# Editing a minibinder against ribosomal protein bS16

The target is the bacterial small ribosomal subunit protein bS16.

Target sequence: MAVRIRLAKMGRTHHPIYRIVVMDSRSPREGKYIDILGTYDPKRGEILEIKPEKVKEWLAKGAQLTDRAQSILKKANIL

Starting binder: PPFSEAEFLIGQLREDLEEYRETGDEAALAGAGGPNLVEEFEMMLYRAEQNPELARAFREFLESDDGREWLALVRAAAQ

All structures and binding effects here are predictions from computer-modelled interfaces, not measurements.

## Design 1

With the starting binder as the template, what follows from E to L at position 7 and E to T at position 39? The backbone of E7 hydrogen-bonds to target R68, while E39 has no steady partner.

Prediction: The modelled interface deteriorates sharply, leaving no reliable binding pose. The contacts do not explain so large a loss.

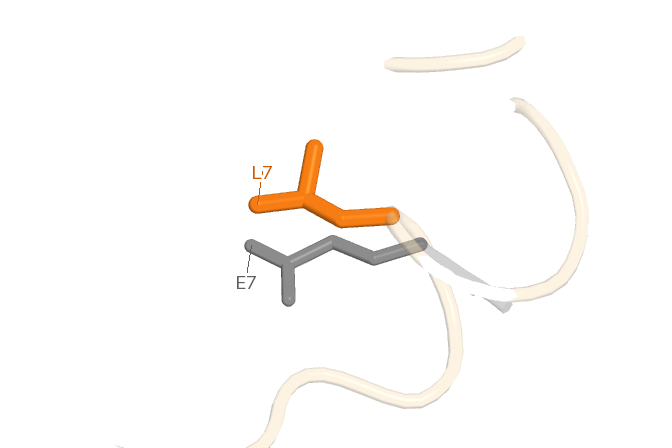
E to L at position 7, old side chain gray and new orange; target residues, blue in close-ups, are too distant to appear here. Throughout, dashed lines are the polar contacts of just the one model drawn; only those that persist from model to model count as bonds in the text.

## Design 2

Binder R47, in helix 2, rests against target P16 and K43. What does R to Y at position 47 do?

Prediction: Predicted affinity rises, and this becomes the template. Y47 touches target K9 and P16 and hydrogen-bonds to the backbone of T13. Removing a positive charge beside target K43 while keeping the proline covered probably helps.

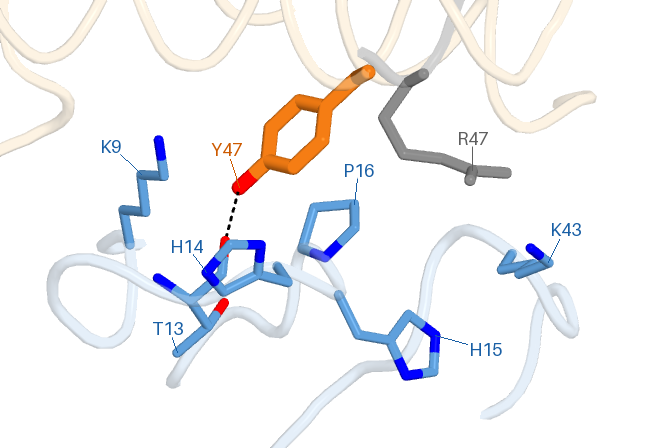
R to Y at position 47, with target K9, T13, P16 and K43.

## Design 3

What about E to D at position 15 with Y to F at position 47? E15 hydrogen-bonds to the backbone of target R68, and Y47 meets target K9, T13 and P16.

Prediction: The pair is predicted to be harmless but no better, so the template stays. D15 keeps the backbone bond and forms a salt bridge with target R68. F47 loses target T13 but touches H14 and P16. Both edits largely conserve the chemistry, which may explain the tie.

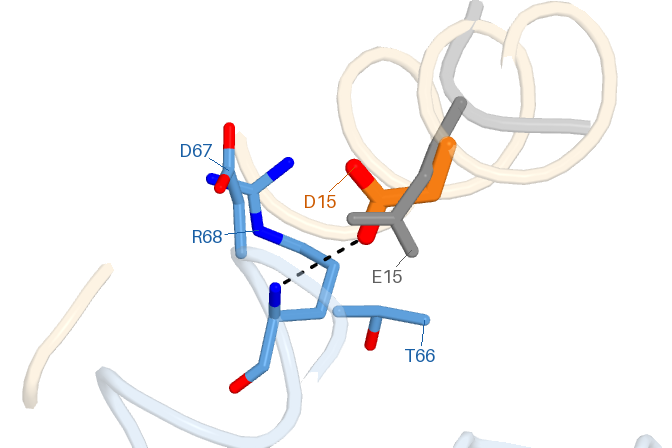
E to D at position 15, with target T66, D67 and R68.

## Design 4

Binder L9 touches target P16 and Y18, E19 pairs with target R4 and R6, and D25 meets target P28. How do L to F at position 9, E to W at position 19 and D to I at position 25 fare?

Prediction: They are computed to be highly unfavorable, with no dependable pose. Losing two acids facing a basic surface may contribute.

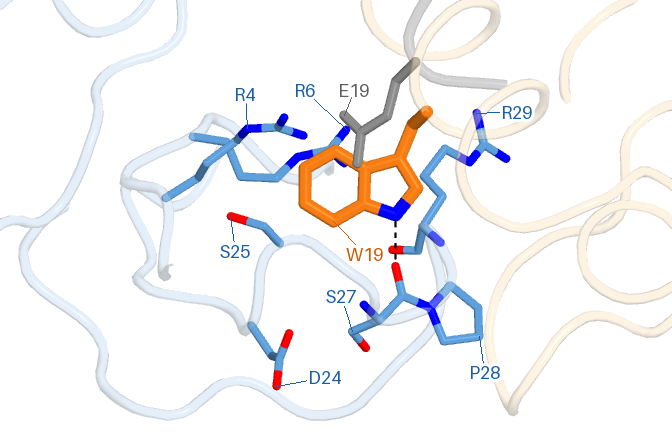
E to W at position 19, with target R4, R6, S25 and P28.

## Design 5

What happens with L to Y at position 9 and Y to F at position 47? L9 lies against target P16 and Y18, and Y47 bonds to the backbone of target T13.

Prediction: Predicted affinity falls. Y9 keeps leucine's partners, while F47, lacking a hydroxyl, loses the hydrogen bond. Since design 3 tolerates that loss, the cause is unclear.

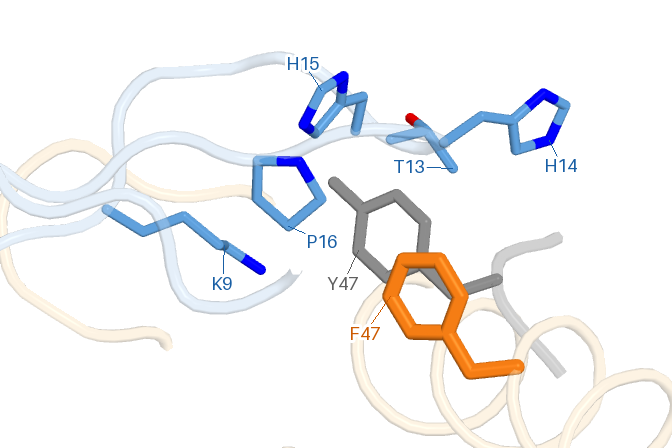
Y to F at position 47, with target T13, H14 and P16.

## Design 6

Binder F3 touches target R68 and S71, E15 holds target R68, and D25 meets target P28. What comes of F to M at position 3, E to M at position 15 and D to Q at position 25?

Prediction: The edits are predicted to weaken binding greatly, and no convincing complex emerges. One possible cause is that methionine cannot reproduce the hydrogen bond of E15.

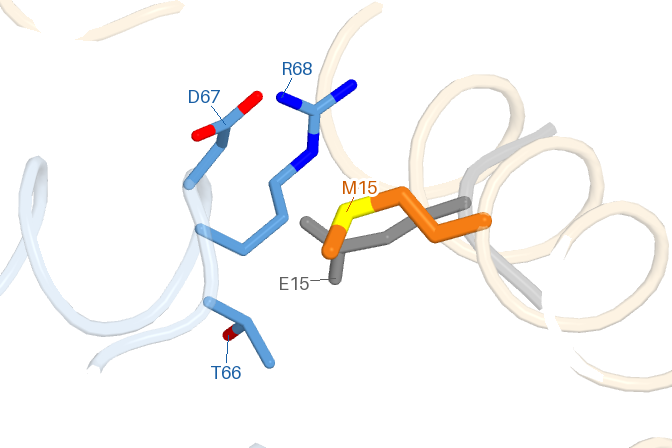
E to M at position 15, with target T66, D67 and R68.

## Design 7

How do two loop edits fare, F to Y at position 3 and A to E at position 32? F3 contacts target R68 and S71, and A32 contacts target R6 and M23.

Prediction: The modelled interface improves, and both edits enter the template. Y3 adds a hydrogen bond to target S71. E32 finds new target partners, forming a salt bridge with R19 and hydrogen bonds with Y33 and the K9 backbone. Either residue's polar contacts could account for the gain.

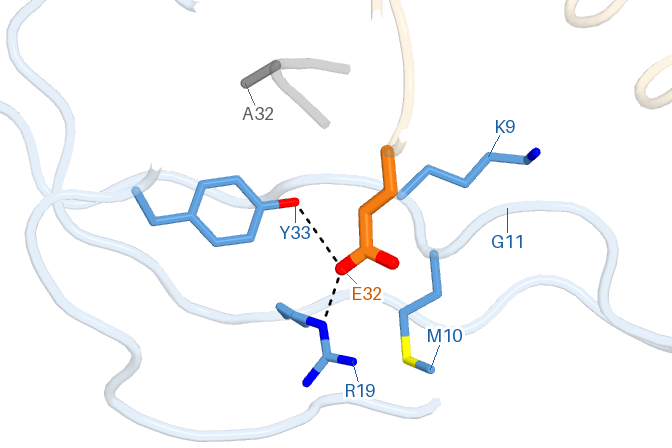
A to E at position 32, the old binder overlaid on the new pose, with target K9, M10, R19 and Y33.

## Design 8

Binder E19 pairs with target R4 and R6, D25 touches target P28, and E32 pairs with target R19. What follows from E to R at position 19, D to L at position 25 and E to L at position 32?

Prediction: The combination is predicted to be harmful. The new arginine reaches target E30 but sits near positive R6. L25 has no steady partner, and L32 shifts to target P28 and R29. Giving up complementary charges probably hurts.

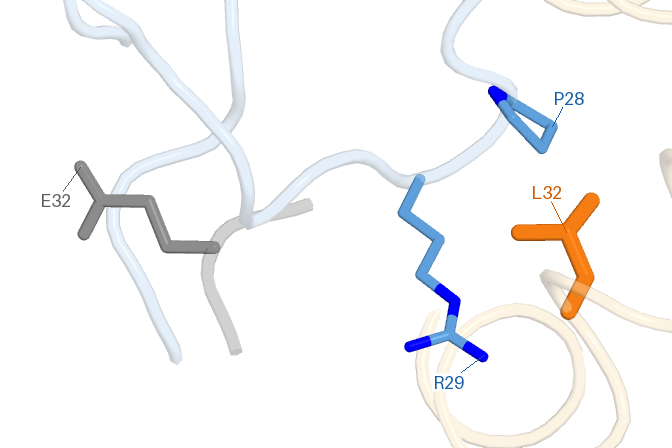
E to L at position 32, the old binder overlaid on the new pose, with target P28 and R29.

## Design 9

What do L to Y at position 9 and M to W at position 43 do? L9 contacts target P16 and Y18, while M43 only grazes target K9, R12 and T13.

Prediction: The modelled interface deteriorates. Y9 trades target Y18 for P42, and W43 settles against target T13 and P16, adding a hydrogen bond. These contacts leave the decline unexplained.

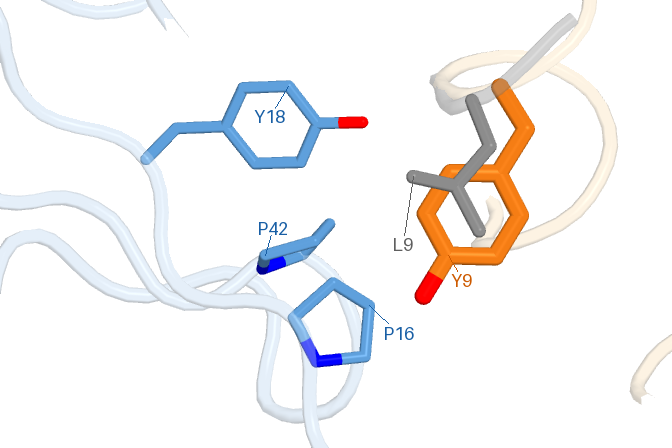
L to Y at position 9, with target P16, Y18 and P42.

## Design 10

Binder E32 bonds to target K9, R19 and Y33, and Y47 covers target K9, H15 and P16. What about E to R at position 32 with Y to A at position 47?

Prediction: The pair is computed to be unfavorable. R32 lands beside target R6, and A47 makes no lasting contact. Charge repulsion and lost packing are both plausible causes.

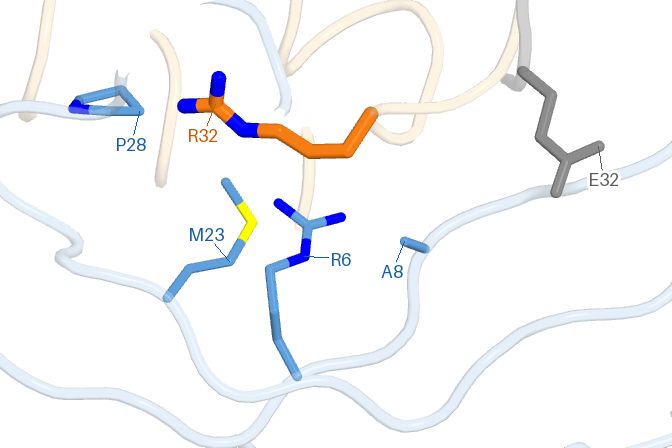
E to R at position 32, the old binder overlaid on the new pose, with target R6, A8 and M23.

## Design 11

How do E to L at position 19 and E to Y at position 22 fare? Both helix 1 glutamates form salt bridges with target R4, and E19 also with target R6.

Prediction: Predicted affinity drops. L19 lies against target R6 and P28, while Y22 merely brushes target S25. This packing apparently cannot repay the lost salt bridges.

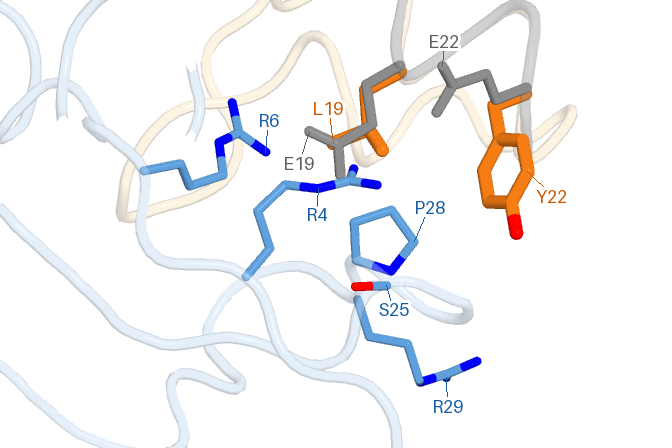
E to L at position 19 and E to Y at position 22, with target R4, R6, S25 and P28.

## Design 12

Binder F8 nestles among target L7, Y18, Y40, P42 and R68. E39 pairs with target R12, which M43 grazes. What comes of F to S at position 8, E to Y at position 39 and M to P at position 43?

Prediction: The edits are predicted to be very harmful, leaving no trustworthy pose. Serine likely leaves a hydrophobic pocket empty, and proline may disrupt helix 2.

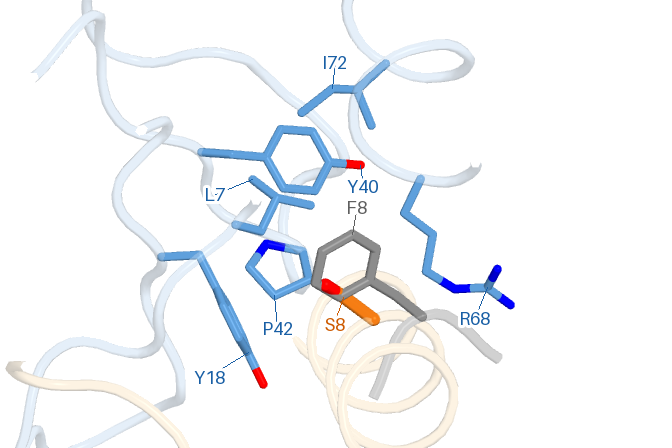
F to S at position 8, overlaid on the template's pose, with target L7, Y18, Y40 and P42.

## Design 13

What about F to I at position 8, A to N at position 28 and Y to N at position 47? F8 occupies its pocket, the A28 backbone bonds to target R6, and Y47 covers target P16.

Prediction: Predicted affinity falls steeply, and the binder cannot be placed reliably. Removing two aromatic contacts may be responsible.

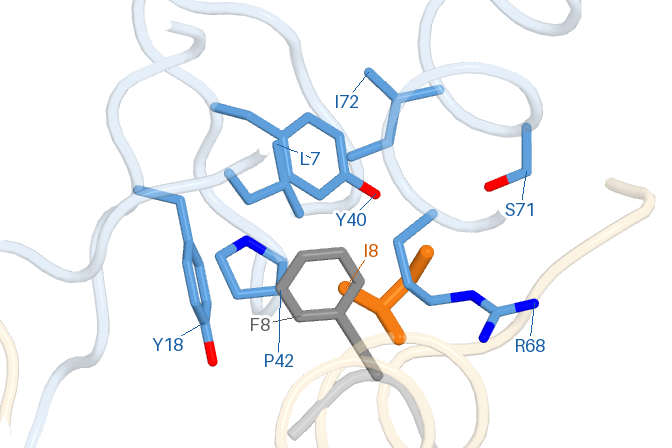
F to I at position 8, with target L7, Y18, Y40 and P42.

## Design 14

Binder F8 fills the pocket beside target R68, a residue G11 scarcely reaches. What do F to N at position 8 and G to V at position 11 do?

Prediction: The modelled interface deteriorates severely, with no clear pose. Polar asparagine probably suits the pocket poorly, and valine may crowd target R68.

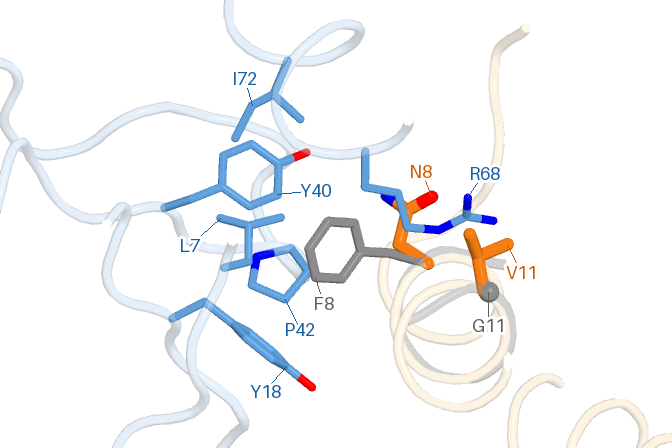
F to N at position 8 and G to V at position 11, overlaid on the template's pose, with target Y18, Y40 and R68.

## Design 15

What follows from P to E at position 2 and Y to L at position 47? P2 rests on target S71, I72 and K75, and Y47 contacts target K9, T13, H15 and P16.

Prediction: The pair is predicted to be helpful and joins the template. E2 only skims target S71 and K75, and L47 keeps just target P16. Elsewhere, binder D16 and P35 engage target K9, and the P1 backbone bonds to target S71, so the benefit may be indirect.

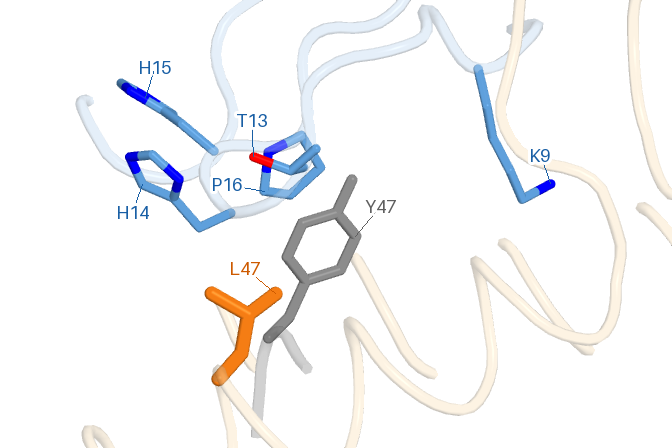
Y to L at position 47, with target K9, T13 and P16.

## Design 16

Binder E40 forms a salt bridge with target K9, and Y46 leans on target H14. How do E to L at position 40 and Y to W at position 46 fare?

Prediction: They are predicted to weaken binding. Both positions keep their neighbors, but leucine cannot pair with lysine's charge, which is the likeliest cost.

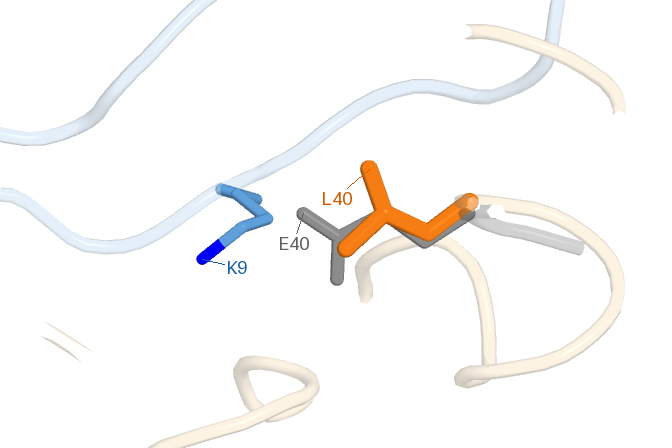
E to L at position 40, with target K9.

## Design 17

What comes of L to Y at position 9, P to Q at position 35 and M to W at position 43? The old residues touch target Y18, K9 and P16, respectively.

Prediction: The set is computed to be unfavorable. Y9 meets target P16 and P42, Q35 target R12, and W43 target K9 and P16. Binder D16 loses its salt bridge to target K9, perhaps because the bulky tryptophan disturbs that region.

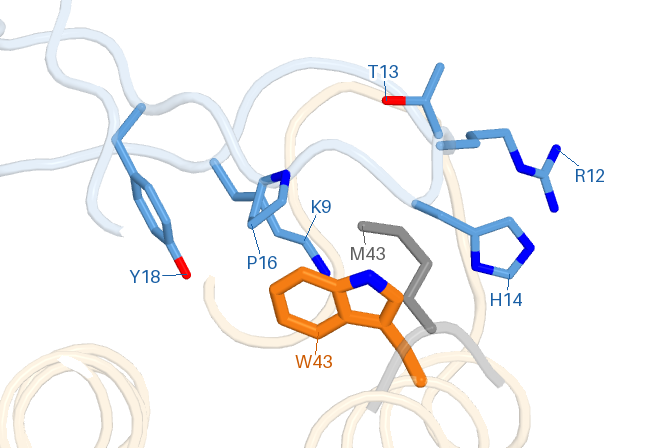
M to W at position 43, with target K9, R12 and P16.

## Design 18

Binder L9 touches target Y18, E19 pairs with target R4 and R6, and G31 grazes target Y33. What about L to Y at position 9, E to Y at position 19 and G to P at position 31?

Prediction: The edits are predicted to strengthen binding, and all enter the template. Y9 meets target P16 and P42, Y19 spreads across target R4, R6, M23 and S25, and P31 touches target A8. Broad aromatic packing may replace the salt bridges, and proline may stiffen the loop, but no edit is isolated.

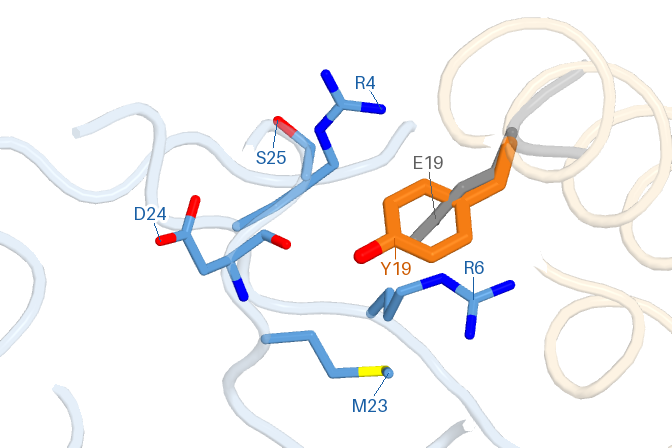
E to Y at position 19, with target R4, R6, M23 and S25.

## Design 19

What does E to N at position 15 do alone? E15 sits near target D67, hydrogen-bonds to target T66 and the R68 backbone, and forms a salt bridge with R68.

Prediction: Predicted affinity falls drastically, and no credible pose remains. Shorter, neutral asparagine probably cannot sustain this network. The tolerance of aspartate in design 3 suggests that charge matters more than length.

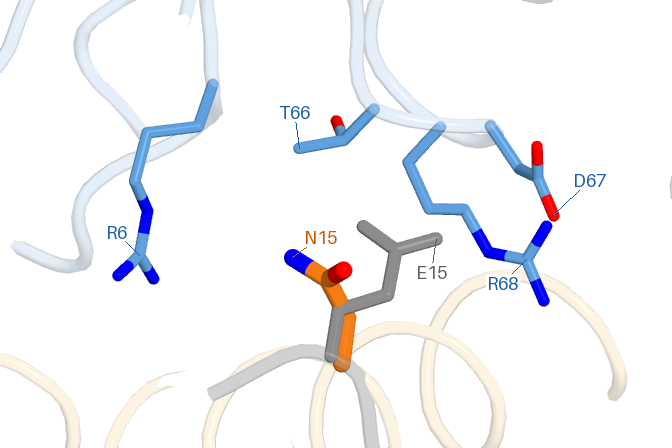
E to N at position 15, with target T66, D67 and R68.

## What the predictions favor

Design 18 is the best overall, with a confidently modelled interface that is predicted to be far better than the starting one.

Final binder: PEYSEAEFYIGQLREDLEYYRETGDEAALAPEGGPNLVEEFEMMLYLAEQNPELARAFREFLESDDGREWLALVRAAAQ

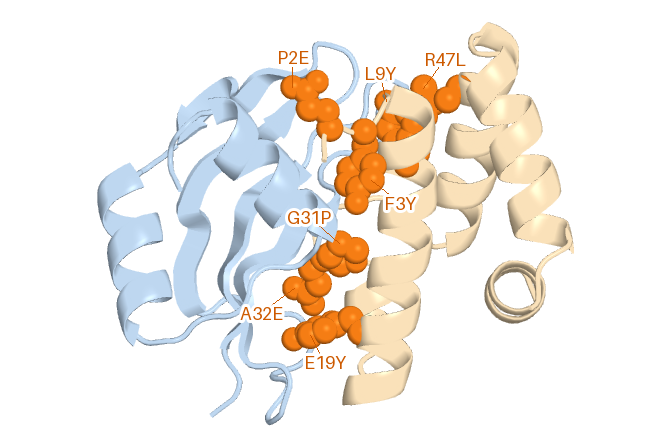
The final complex, target pale blue and binder pale orange, with side chains that differ from the start as orange spheres.

The predictions favor phenylalanine at binder position 8, in the pocket of target L7, Y18, Y40 and P42, and an acid at position 15, facing target T66 and R68. The case for F8 is less direct, since it is only ever replaced alongside other edits.

Around these anchors, acids at positions 16, 22, 39 and 40 complement target R6, R4, R12 and K9. Tyrosines at positions 3 and 19 can lie against target arginines, and position 47 suits an uncharged side chain large enough to reach target P16.

The modelled outcomes argue against shrinking F8, neutralizing position 15, stripping several acids at once or placing arginine beside the target's positive charges. Tryptophan at position 43 also appears only in unfavorable designs, despite the contacts it adds.